# Reading a Nanobody Interface on Ribosomal Protein bS20

Two helical stretches form the surface that the binder covers in these models. One offers small alanines and threonines, then an arginine and a glutamine. The other mixes alanines with a leucine, a methionine, a lysine and a few polar groups. Both belong to small ribosomal subunit protein bS20 from Planctomycetota, a protein that binds ribosomal RNA.

The binder is a nanobody, a single antibody domain whose three loops, CDR1 to CDR3, usually do most of the gripping. Residues in both chains are numbered sequentially, as shown here.

Target sequence: MAHSLSANKRIRQNAKRRLRNRLQKKNVKLHIRKVEELLVKKDATAAATAIRDAQRTLDRMGVKKALHPNTVARRKSRMARRLNAVMKAASAG

Starting binder: EVQLVESGGGVVQPGGSLRLSCVASRILSRNILMAWYRQTPGNQRDWLATILDKGFTFYADSVKGRFTVSRDNAKNTVYLQMNSLRPEDTALYYCRDGNAKYWGQGTLVTVSS

The predicted pose of the binder on its target:
Amino acid sequence: MAHSLSANKRIRQNAKRRLRNRLQKKNVKLHIRKVEELLVKKDATAAATAIRDAQRTLDRMGVKKALHPNTVARRKSRMARRLNAVMKAASAG
Amino acid sequence: EVQLVESGGGVVQPGGSLRLSCVASRILSRNILMAWYRQTPGNQRDWLATILDKGFTFYADSVKGRFTVSRDNAKNTVYLQMNSLRPEDTALYYCRDGNAKYWGQGTLVTVSS
């Protein structure tokens, strides 16, 4: 069905915006995956460094509104809990 | 390995505050991960807080909002500011770096009325 020229522009702009947001979210997921890999290895120092990088990326995306503030807060909290678990397990050694 | 000495423990009433100190044997680099733990008799040590630098800190849920970790590299010291203390915070408190193999003697905190 035919759209007005203004409606066609809005459709194209929305598709571009959605692709950009998807790529930015993939970048965050890659940072979080690195964190998870290091946490599995129990390498607390490397994991903390990777978490710092992931949190900085999440904060920038929250400022740019590429991610919802609740999503940013939830992901930061999850990484903190996982580091807590690794550090707690190391306390026995 | 950095040798760490905890201090600042004592007896305090519920609702009170204490600041614990952790003094290092050598200059702390800002990339050395430092953490606080506590232990009650017969239990494992519980992780409380971690600091890499002043913009990068983590807290266990049980102490979040009440405890603050900080560091002063000029003094080779990491601090744990403990506010709104509760009887269940009574424990032996330890600090360590992320690579430490040994525990220090700790500093005792007693919260009782």

Structures and outcomes alike are computed, not measured, so read every effect on binding as a model's prediction.

The parent is the best design so far. A variant replaces it only when it is predicted to bind better. The starting design has no reliable modelled pose, so its contacts are unknown.

## p.Phe56Trp/p.Asn99Thr

In CDR2, the binder's Phe56 becomes a larger aromatic, tryptophan. In CDR3, Asn99 becomes threonine, which is still polar. Neither original residue has a dependable modelled contact. Is this variant predicted to bind worse than the parent?

Result: Yes, the prediction is worse, and the parent stays. The new residues have no trustworthy placement either, so the contacts cannot explain the drop.

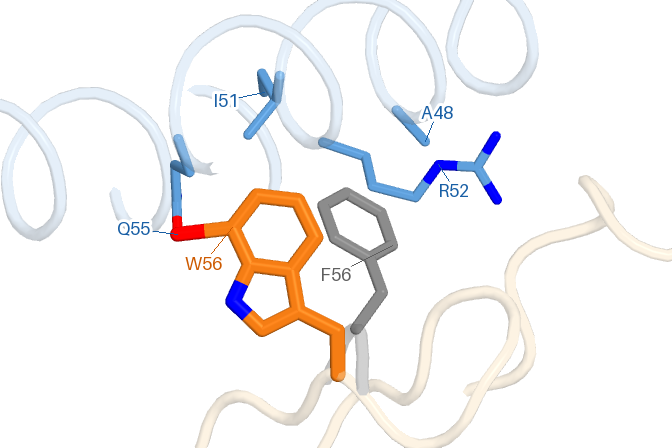
Close-up of p.Phe56Trp, with the old side chain in gray, the new one in orange and target residues Ala48, Ile51, Arg52 and Gln55 in blue. Only one of the repeated predictions is pictured each time, with dashes for its possible hydrogen bonds; some don't hold up in repeat predictions, and the text doesn't count them.

## p.Leu33Lys/p.Lys101Asn

Here a greasy CDR1 residue, Leu33, becomes a charged lysine, while Lys101 in CDR3 gives up its charge to become asparagine. The parent still lacks a reliable pose, so what either residue touches is unknown. True or false: this variant is predicted to outperform the parent.

Result: False. It is predicted to underperform, and neither substitution is kept. With no dependable pose before or after, the cause stays open.

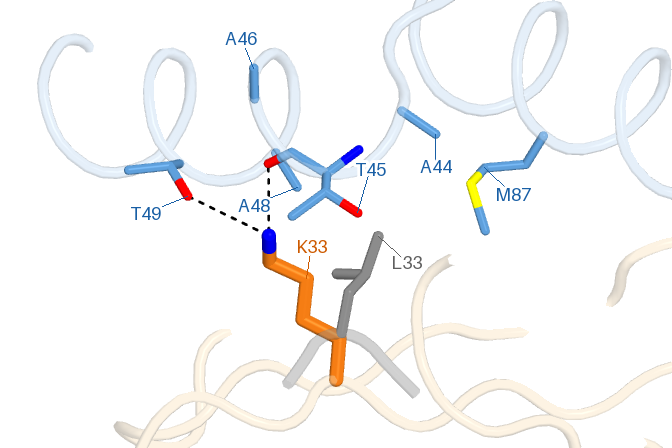
Close-up of p.Leu33Lys with target residues Ala44, Thr45, Ala46, Ala48, Thr49 and Met87.

## p.Gly55Ser/p.Arg96Trp

Gly55 in CDR2 gains a small polar side chain as serine. Arg96 in CDR3 exchanges its positive charge for the broad aromatic face of tryptophan. Neither starting residue has a contact that can be trusted. Would ordering this variant be expected to give a better binder than the parent?

Result: Yes, a better binder is predicted, and both substitutions carry forward. Trp96 now packs against the target's Ala90, while Ser55 makes no steady contact. A large aromatic surface may help here, but the two changes arrive together, so neither can claim the gain.

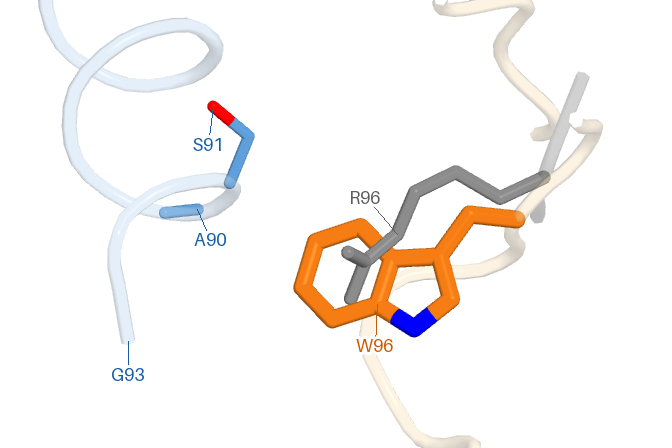
Close-up of p.Arg96Trp with target residues Ala90, Ser91 and Gly93.

## p.Asn31Asp

Asn31 sits in CDR1 and has no steady contact with the target. Aspartate is nearly the same size but carries a negative charge. Suppose this variant is about to be dropped from the panel. Would that mean missing a better predicted binder?

Result: Yes, keep it; the model predicts better binding, and Asp31 joins the parent. It comes lightly near the target's Thr45, Thr49 and Arg52. Elsewhere, the binder's Leu33 now packs on Ala48, and Phe56 trades Gln55 for Ala48 and Leu83. The likely reason is attraction between the new negative charge and positively charged Arg52.

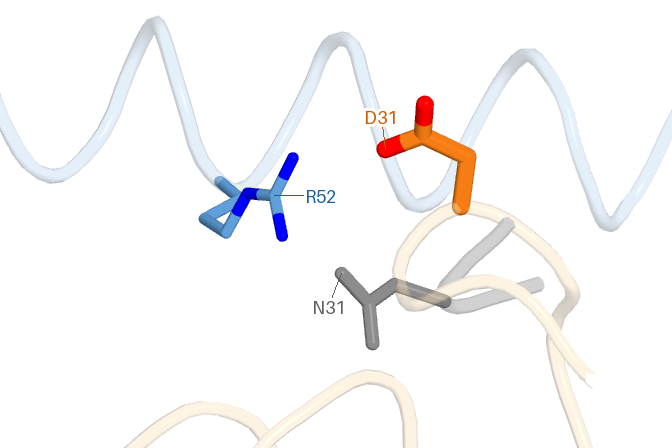
Close-up of p.Asn31Asp with target residue Arg52, the old binder laid onto the new pose.

## p.Leu52Pro

Leu52 in CDR2 packs against the target's Ala48 and Arg52. Proline is smaller, and its ring restricts the backbone. Is this variant predicted to bind worse than the parent?

Result: Yes, worse binding is predicted, and leucine stays. Pro52 still meets Ala48 but loses Arg52. The binder's Phe56 returns to Gln55, giving up Ala48 and Leu83, while Trp103 gains packing on Ser91. Proline's smaller, stiffer shape probably suits this spot less well than leucine's.

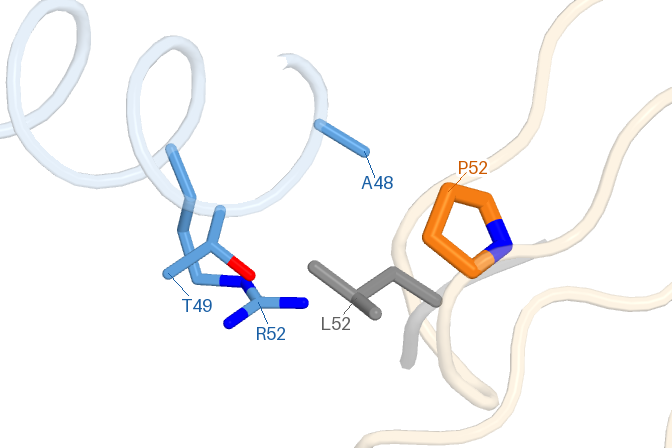
Close-up of p.Leu52Pro with target residues Ala48, Thr49 and Arg52.

## p.Leu33Ile

Leu33 in CDR1 now packs among the target's Ala44, Thr45, Ala48 and Met87. Isoleucine has the same atoms and similar greasiness, but it branches closer to the backbone. True or false: this variant is predicted to outperform the parent.

Result: False. It is predicted to do far worse, and Leu33 remains. The model no longer offers a reliable pose, so no new contacts can be read. Because greasiness barely changes, side-chain shape is the likelier culprit.

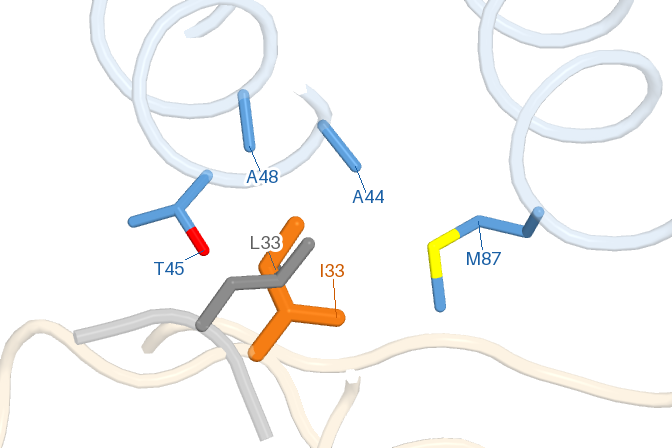
Close-up of p.Leu33Ile with target residues Ala44, Thr45, Ala48 and Met87.

## p.Phe56Val/p.Trp96Arg

Phe56 in CDR2 packs on the target's Ala48, Ile51, Arg52 and Leu83, and valine would be much smaller. In CDR3, Trp96 packs on Met87, and this substitution restores the arginine of the starting design. Would ordering this variant be expected to give a better binder than the parent?

Result: Yes, a better binder is predicted, and both substitutions are adopted. Val56 keeps only its packing on Arg52. The side chain of Arg96 hydrogen-bonds to the backbone of Ala90, and the backbone of the binder's Ser55 hydrogen-bonds to Gln55. Arginine's capacity for hydrogen bonding may compensate for the lost aromatic packing, though the paired changes cannot be separated.

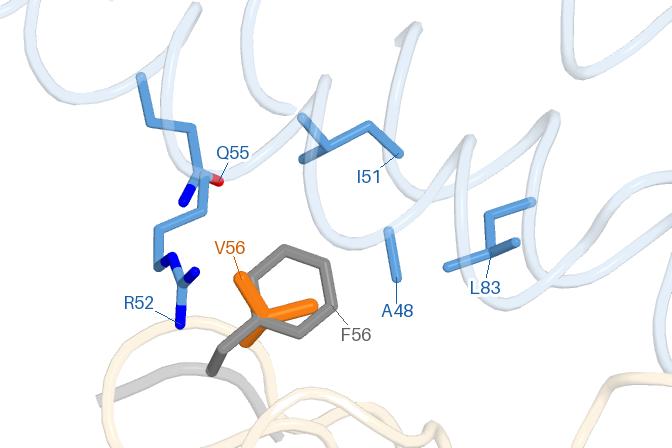
Close-up of p.Phe56Val with target residues Ala48, Ile51, Arg52, Gln55 and Leu83.

## p.Leu52Val/p.Phe58Ala

Both substitutions shrink greasy CDR2 side chains. Leu52 packs on the target's Ala48 and Arg52, and Phe58 packs on Ala80 and Leu83. If this variant were dropped from the panel, would a better predicted binder be missed?

Result: No, drop it; predicted binding declines sharply, and the parent keeps both residues. No dependable pose survives. Lost greasy surface is a reasonable suspect, but the pair does not show which position matters more.

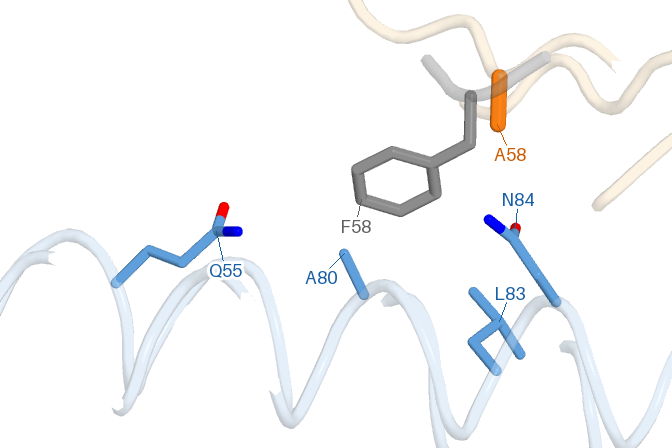
Close-up of p.Phe58Ala with target residues Gln55, Ala80, Leu83 and Asn84.

## p.Asp53Gln

Asp53 in CDR2 forms a salt bridge with the target's Arg52. Glutamine stays polar but is longer and uncharged. Is this variant predicted to bind worse than the parent?

Result: Yes, far worse in the model, so Asp53 stays. The variant has no reliable pose. Glutamine cannot form a salt bridge, and losing that charge pairing is the likeliest reason.

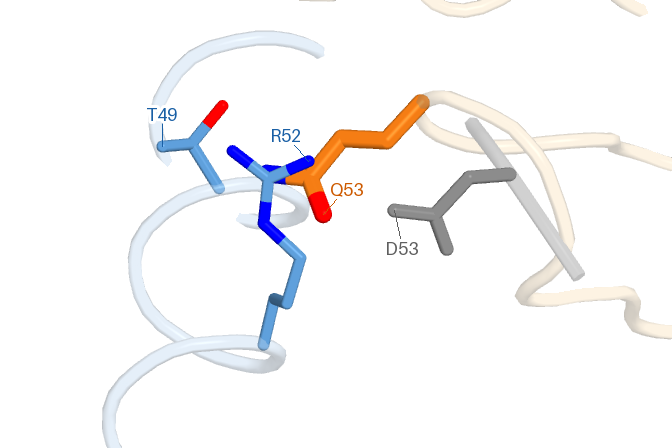
Close-up of p.Asp53Gln with target residues Thr49 and Arg52, the variant laid onto the parent's pose.

## p.Asp31Asn/p.Phe58Tyr

Asp31 in CDR1 now forms a salt bridge with the target's Arg52, and asparagine would remove its charge. Phe58 in CDR2 packs on Ala80 and Leu83, and tyrosine would add a hydroxyl group to its ring. True or false: this variant is predicted to outperform the parent.

Result: False. It is predicted to underperform, and the parent is unchanged. Asn31 has no steady contact, whereas Tyr58 keeps its packing and adds Asn84. Backbone hydrogen bonds from the binder's Leu33 to Thr45 and from Ser55 to Gln55 disappear. The missing charge at position 31 may contribute, but the paired test cannot settle it.

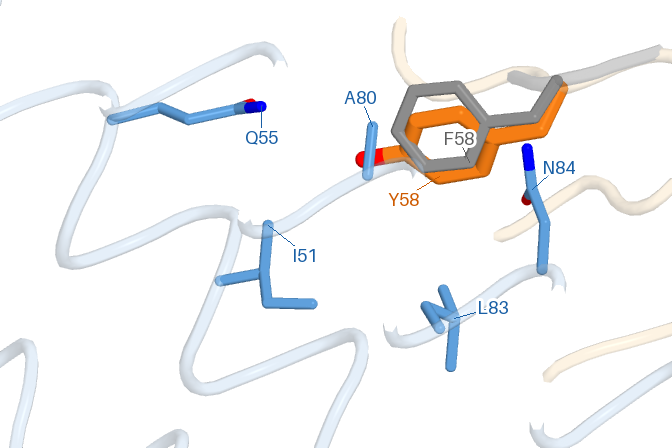
Close-up of p.Phe58Tyr with target residues Ile51, Gln55, Ala80, Leu83 and Asn84.

## p.Leu33His

Leu33 packs among the target's Ala44, Thr45, Ala48 and Met87, and its backbone hydrogen-bonds to Thr45. Histidine brings a polar ring to this CDR1 position. Would ordering this variant be expected to give a better binder than the parent?

Result: No, a far worse binder is predicted, and leucine stays. The pose is no longer dependable. A polar ring is probably a poor replacement for a compact, greasy side chain among these neighbors.

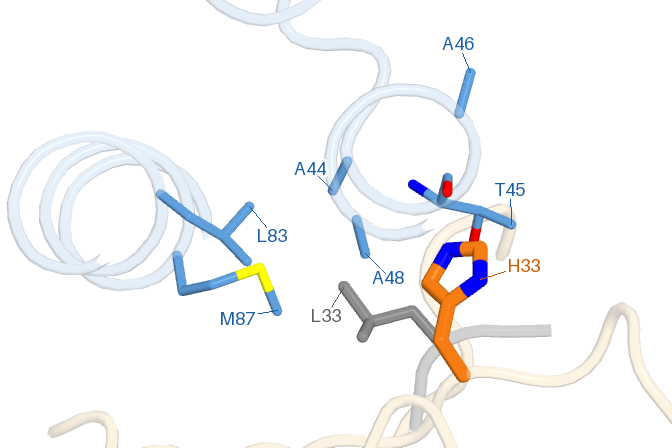
Close-up of p.Leu33His with target residues Ala44, Thr45, Ala46, Ala48, Leu83 and Met87, the variant laid onto the parent's pose.

## p.Leu33Tyr/p.Leu52Arg

Two greasy contacts change at once. Leu33 in CDR1, with its packing on Ala44, Thr45, Ala48 and Met87 and its backbone hydrogen bond to Thr45, becomes a bulky tyrosine. Leu52 in CDR2, which packs on Ala48 and Arg52, becomes a positively charged arginine. Would leaving this variant out mean missing a better predicted binder?

Result: No, leave it out; the model predicts far weaker binding, and both leucines remain. No reliable pose is found. Bulk at one position and positive charge near the target's Arg52 at the other could each do harm, and their shares are unknown.

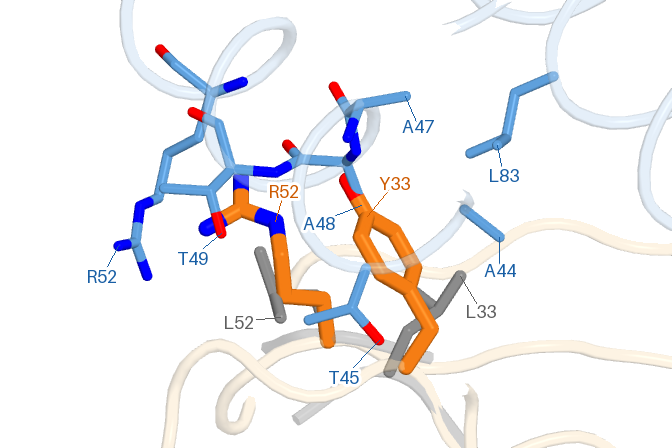
Close-up of p.Leu33Tyr/p.Leu52Arg with target residues Ala44, Thr45, Ala47, Ala48, Thr49, Arg52 and Leu83, the variant laid onto the parent's pose.

## p.Ala35Ile

Ala35, at the end of CDR1, makes only slight contact with the target's Met87. Isoleucine would fill more space with greasy surface. Is this variant predicted to bind worse than the parent?

Result: Yes, far worse by prediction, and alanine stays. Ile35 does pack on Met87, but the binder's Leu33 loses its own packing there and its backbone hydrogen bond to Thr45. The side chain of Tyr37 also loses its hydrogen bond to the backbone of Met87. The extra bulk probably crowds out better contacts.

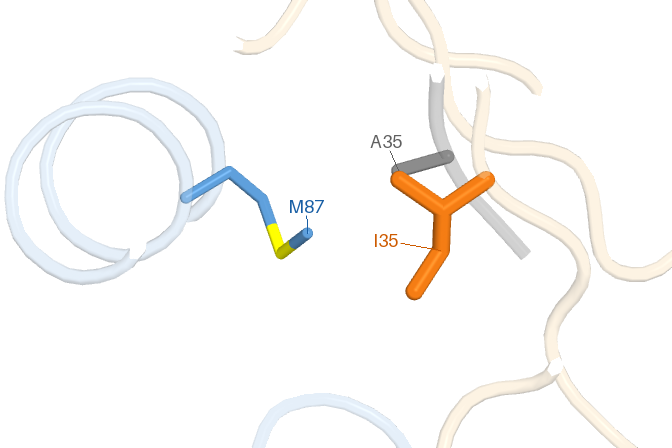
Close-up of p.Ala35Ile with target residue Met87.

## p.Ala35Thr/p.Gly98Glu

Ala35 grazes the target's Met87, and threonine would be somewhat larger and polar. Gly98 in CDR3 lies lightly against Ala44, Thr45 and Met87, and glutamate would add length and negative charge. True or false: this variant is predicted to outperform the parent.

Result: False. Weaker binding is predicted, and neither substitution is kept. Thr35 packs on Met87, and Glu98 lightly meets Thr45 and Met87. The binder also gains an Arg30 backbone hydrogen bond to Arg52, an Asp53 salt bridge with Arg56 and Phe58 packing on Ile51. Yet Leu33 loses its packing on Ala44 and Met87 and its backbone hydrogen bond to Thr45. Added size near Leu33's contacts may be the problem, but its source is unresolved.

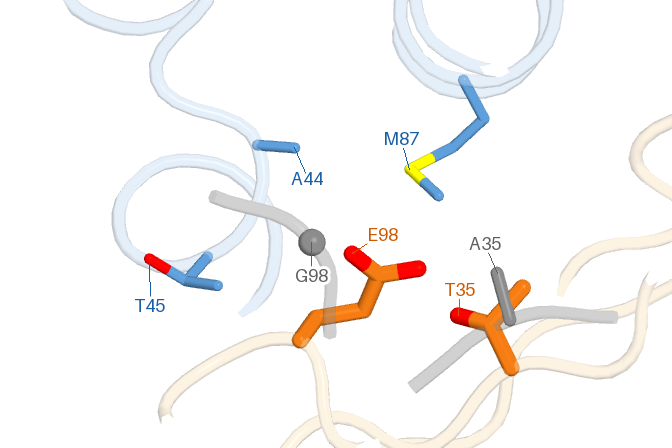
Close-up of p.Ala35Thr/p.Gly98Glu with target residues Ala44, Thr45 and Met87.

## p.Phe58Asn/p.Arg96Asp

Phe58 in CDR2 packs on the target's Ala80 and Leu83, and asparagine would be smaller and polar. The side chain of Arg96 in CDR3 hydrogen-bonds to the backbone of Ala90, and aspartate would reverse its charge. Would ordering this variant be expected to give a better binder than the parent?

Result: No, a far worse binder is predicted, and the parent holds. The pose becomes unreliable. Losing the aromatic ring and reversing the charge are both plausible causes, and this pair cannot rank them.

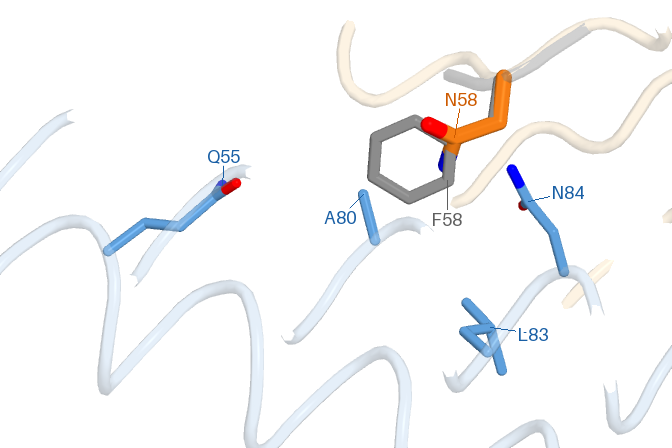
Close-up of p.Phe58Asn with target residues Gln55, Ala80, Leu83 and Asn84, the variant laid onto the parent's pose.

## p.Tyr59His

Tyr59 lies in CDR2 but has no steady contact with the target. Histidine is a smaller, more polar ring. If this variant were dropped, would a better predicted binder be missed?

Result: No, it is predicted to bind about the same, so tyrosine stays. His59 has no steady contact either. A position away from the target can plausibly change with little effect.

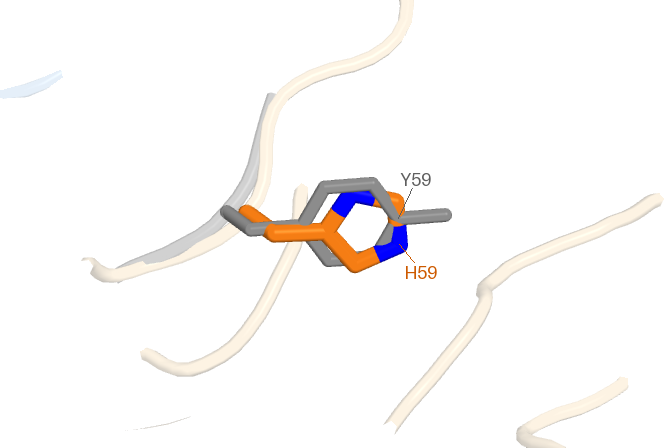
Close-up of p.Tyr59His, where no target residue is close enough to be drawn.

## p.Ile32Pro

Ile32 in CDR1 only brushes the target's Thr45, but it sits directly beside Leu33. Proline would restrict the loop's backbone. Is this variant predicted to bind worse than the parent?

Result: Yes, far worse in the model, and isoleucine stays. No dependable pose remains. Since Ile32 itself contacts so little, a disturbed loop shape is a likelier cause than a lost side-chain contact.

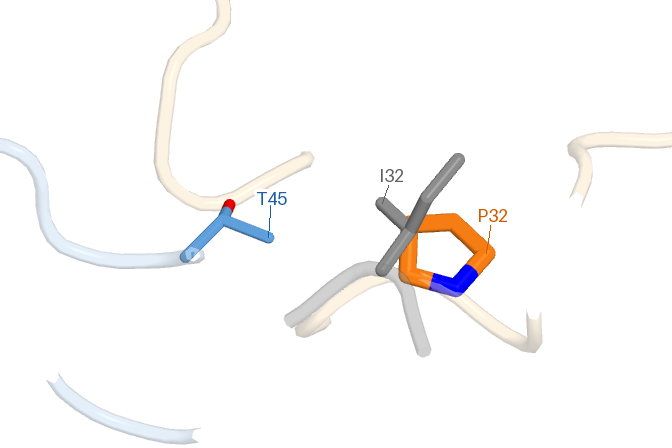
Close-up of p.Ile32Pro with target residue Thr45.

## p.Asp31Tyr/p.Arg96Phe

Asp31 in CDR1 holds a salt bridge with the target's Arg52. The side chain of Arg96 in CDR3 hydrogen-bonds to the backbone of Ala90. Both charged residues become aromatic. True or false: this variant is predicted to outperform the parent.

Result: False. It is predicted to bind far worse, and the parent stands. The whole pose shifts: Tyr31 has no steady contact, while Phe96 packs on Met87 and Ser91. The binder's Thr50 gains packing on Met87, Phe58 on Ile51, and Asn99 a hydrogen bond to Thr45. In exchange, Leu33 loses its backbone hydrogen bond to Thr45, and Tyr37 loses its contacts with Met87 and Ser91. Losing the charge that pairs with Arg52 may matter, though the joint change leaves this uncertain.

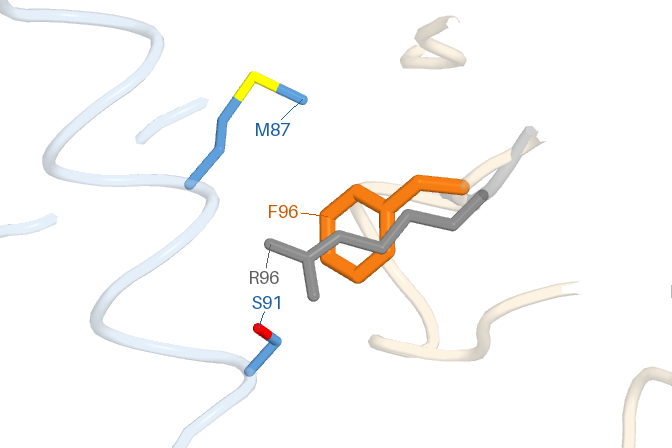
Close-up of p.Arg96Phe with target residues Met87 and Ser91, the old binder laid onto the new pose.

## The Final Design

The best design overall is the parent that entered the last comparison. Relative to the start, it carries p.Asn31Asp/p.Gly55Ser/p.Phe56Val, with arginine back at position 96. It is predicted to bind far better than the starting design, and its modelled interface is confident.

Final binder: EVQLVESGGGVVQPGGSLRLSCVASRILSRDILMAWYRQTPGNQRDWLATILDKSVTFYADSVKGRFTVSRDNAKNTVYLQMNSLRPEDTALYYCRDGNAKYWGQGTLVTVSS

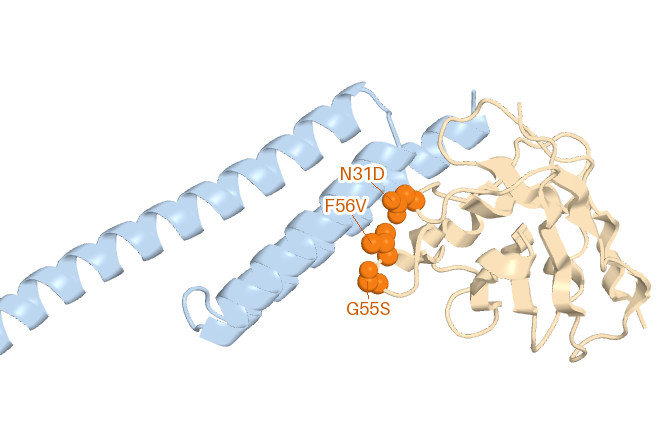
The whole final complex, with the target in pale blue, the binder in pale orange and the side chains that differ from the start as orange spheres.

## What This Surface Wants from a Binder

The predictions favor negative charge facing the target's Arg52. Asp53 has the clearest support, since glutamine alone is far worse. Aspartate at 31 helps when tested alone, and both later departures from it score worse, though each comes with another change.

They also favor leucine at 33, among Ala44, Thr45, Ala48 and Met87. Isoleucine and histidine each fail there alone, so greasiness by itself is not enough. Leucine is preferred at 52 as well: proline alone is worse, while valine and arginine are tested only in pairs. Phenylalanine at 58 looks valuable against Ala80 and Leu83, but every replacement there has a partner.

Position 35 seems to want a small side chain. Isoleucine is far worse alone, and threonine is worse alongside another change. Proline at 32 is best avoided.

Other positions are less settled. Valine at 56 and serine at 55 both arrive in improved pairs, without separate proof. At 96, tryptophan and then arginine each accompany a gain, while aspartate and phenylalanine appear in poor pairs; the final arginine reaches the backbone of Ala90. Position 59 tolerates histidine.

The framework residues Tyr37, Arg45 and Trp47 also contact the second helical stretch in the final model. None is varied here, so keeping them is a cautious choice, not a tested rule.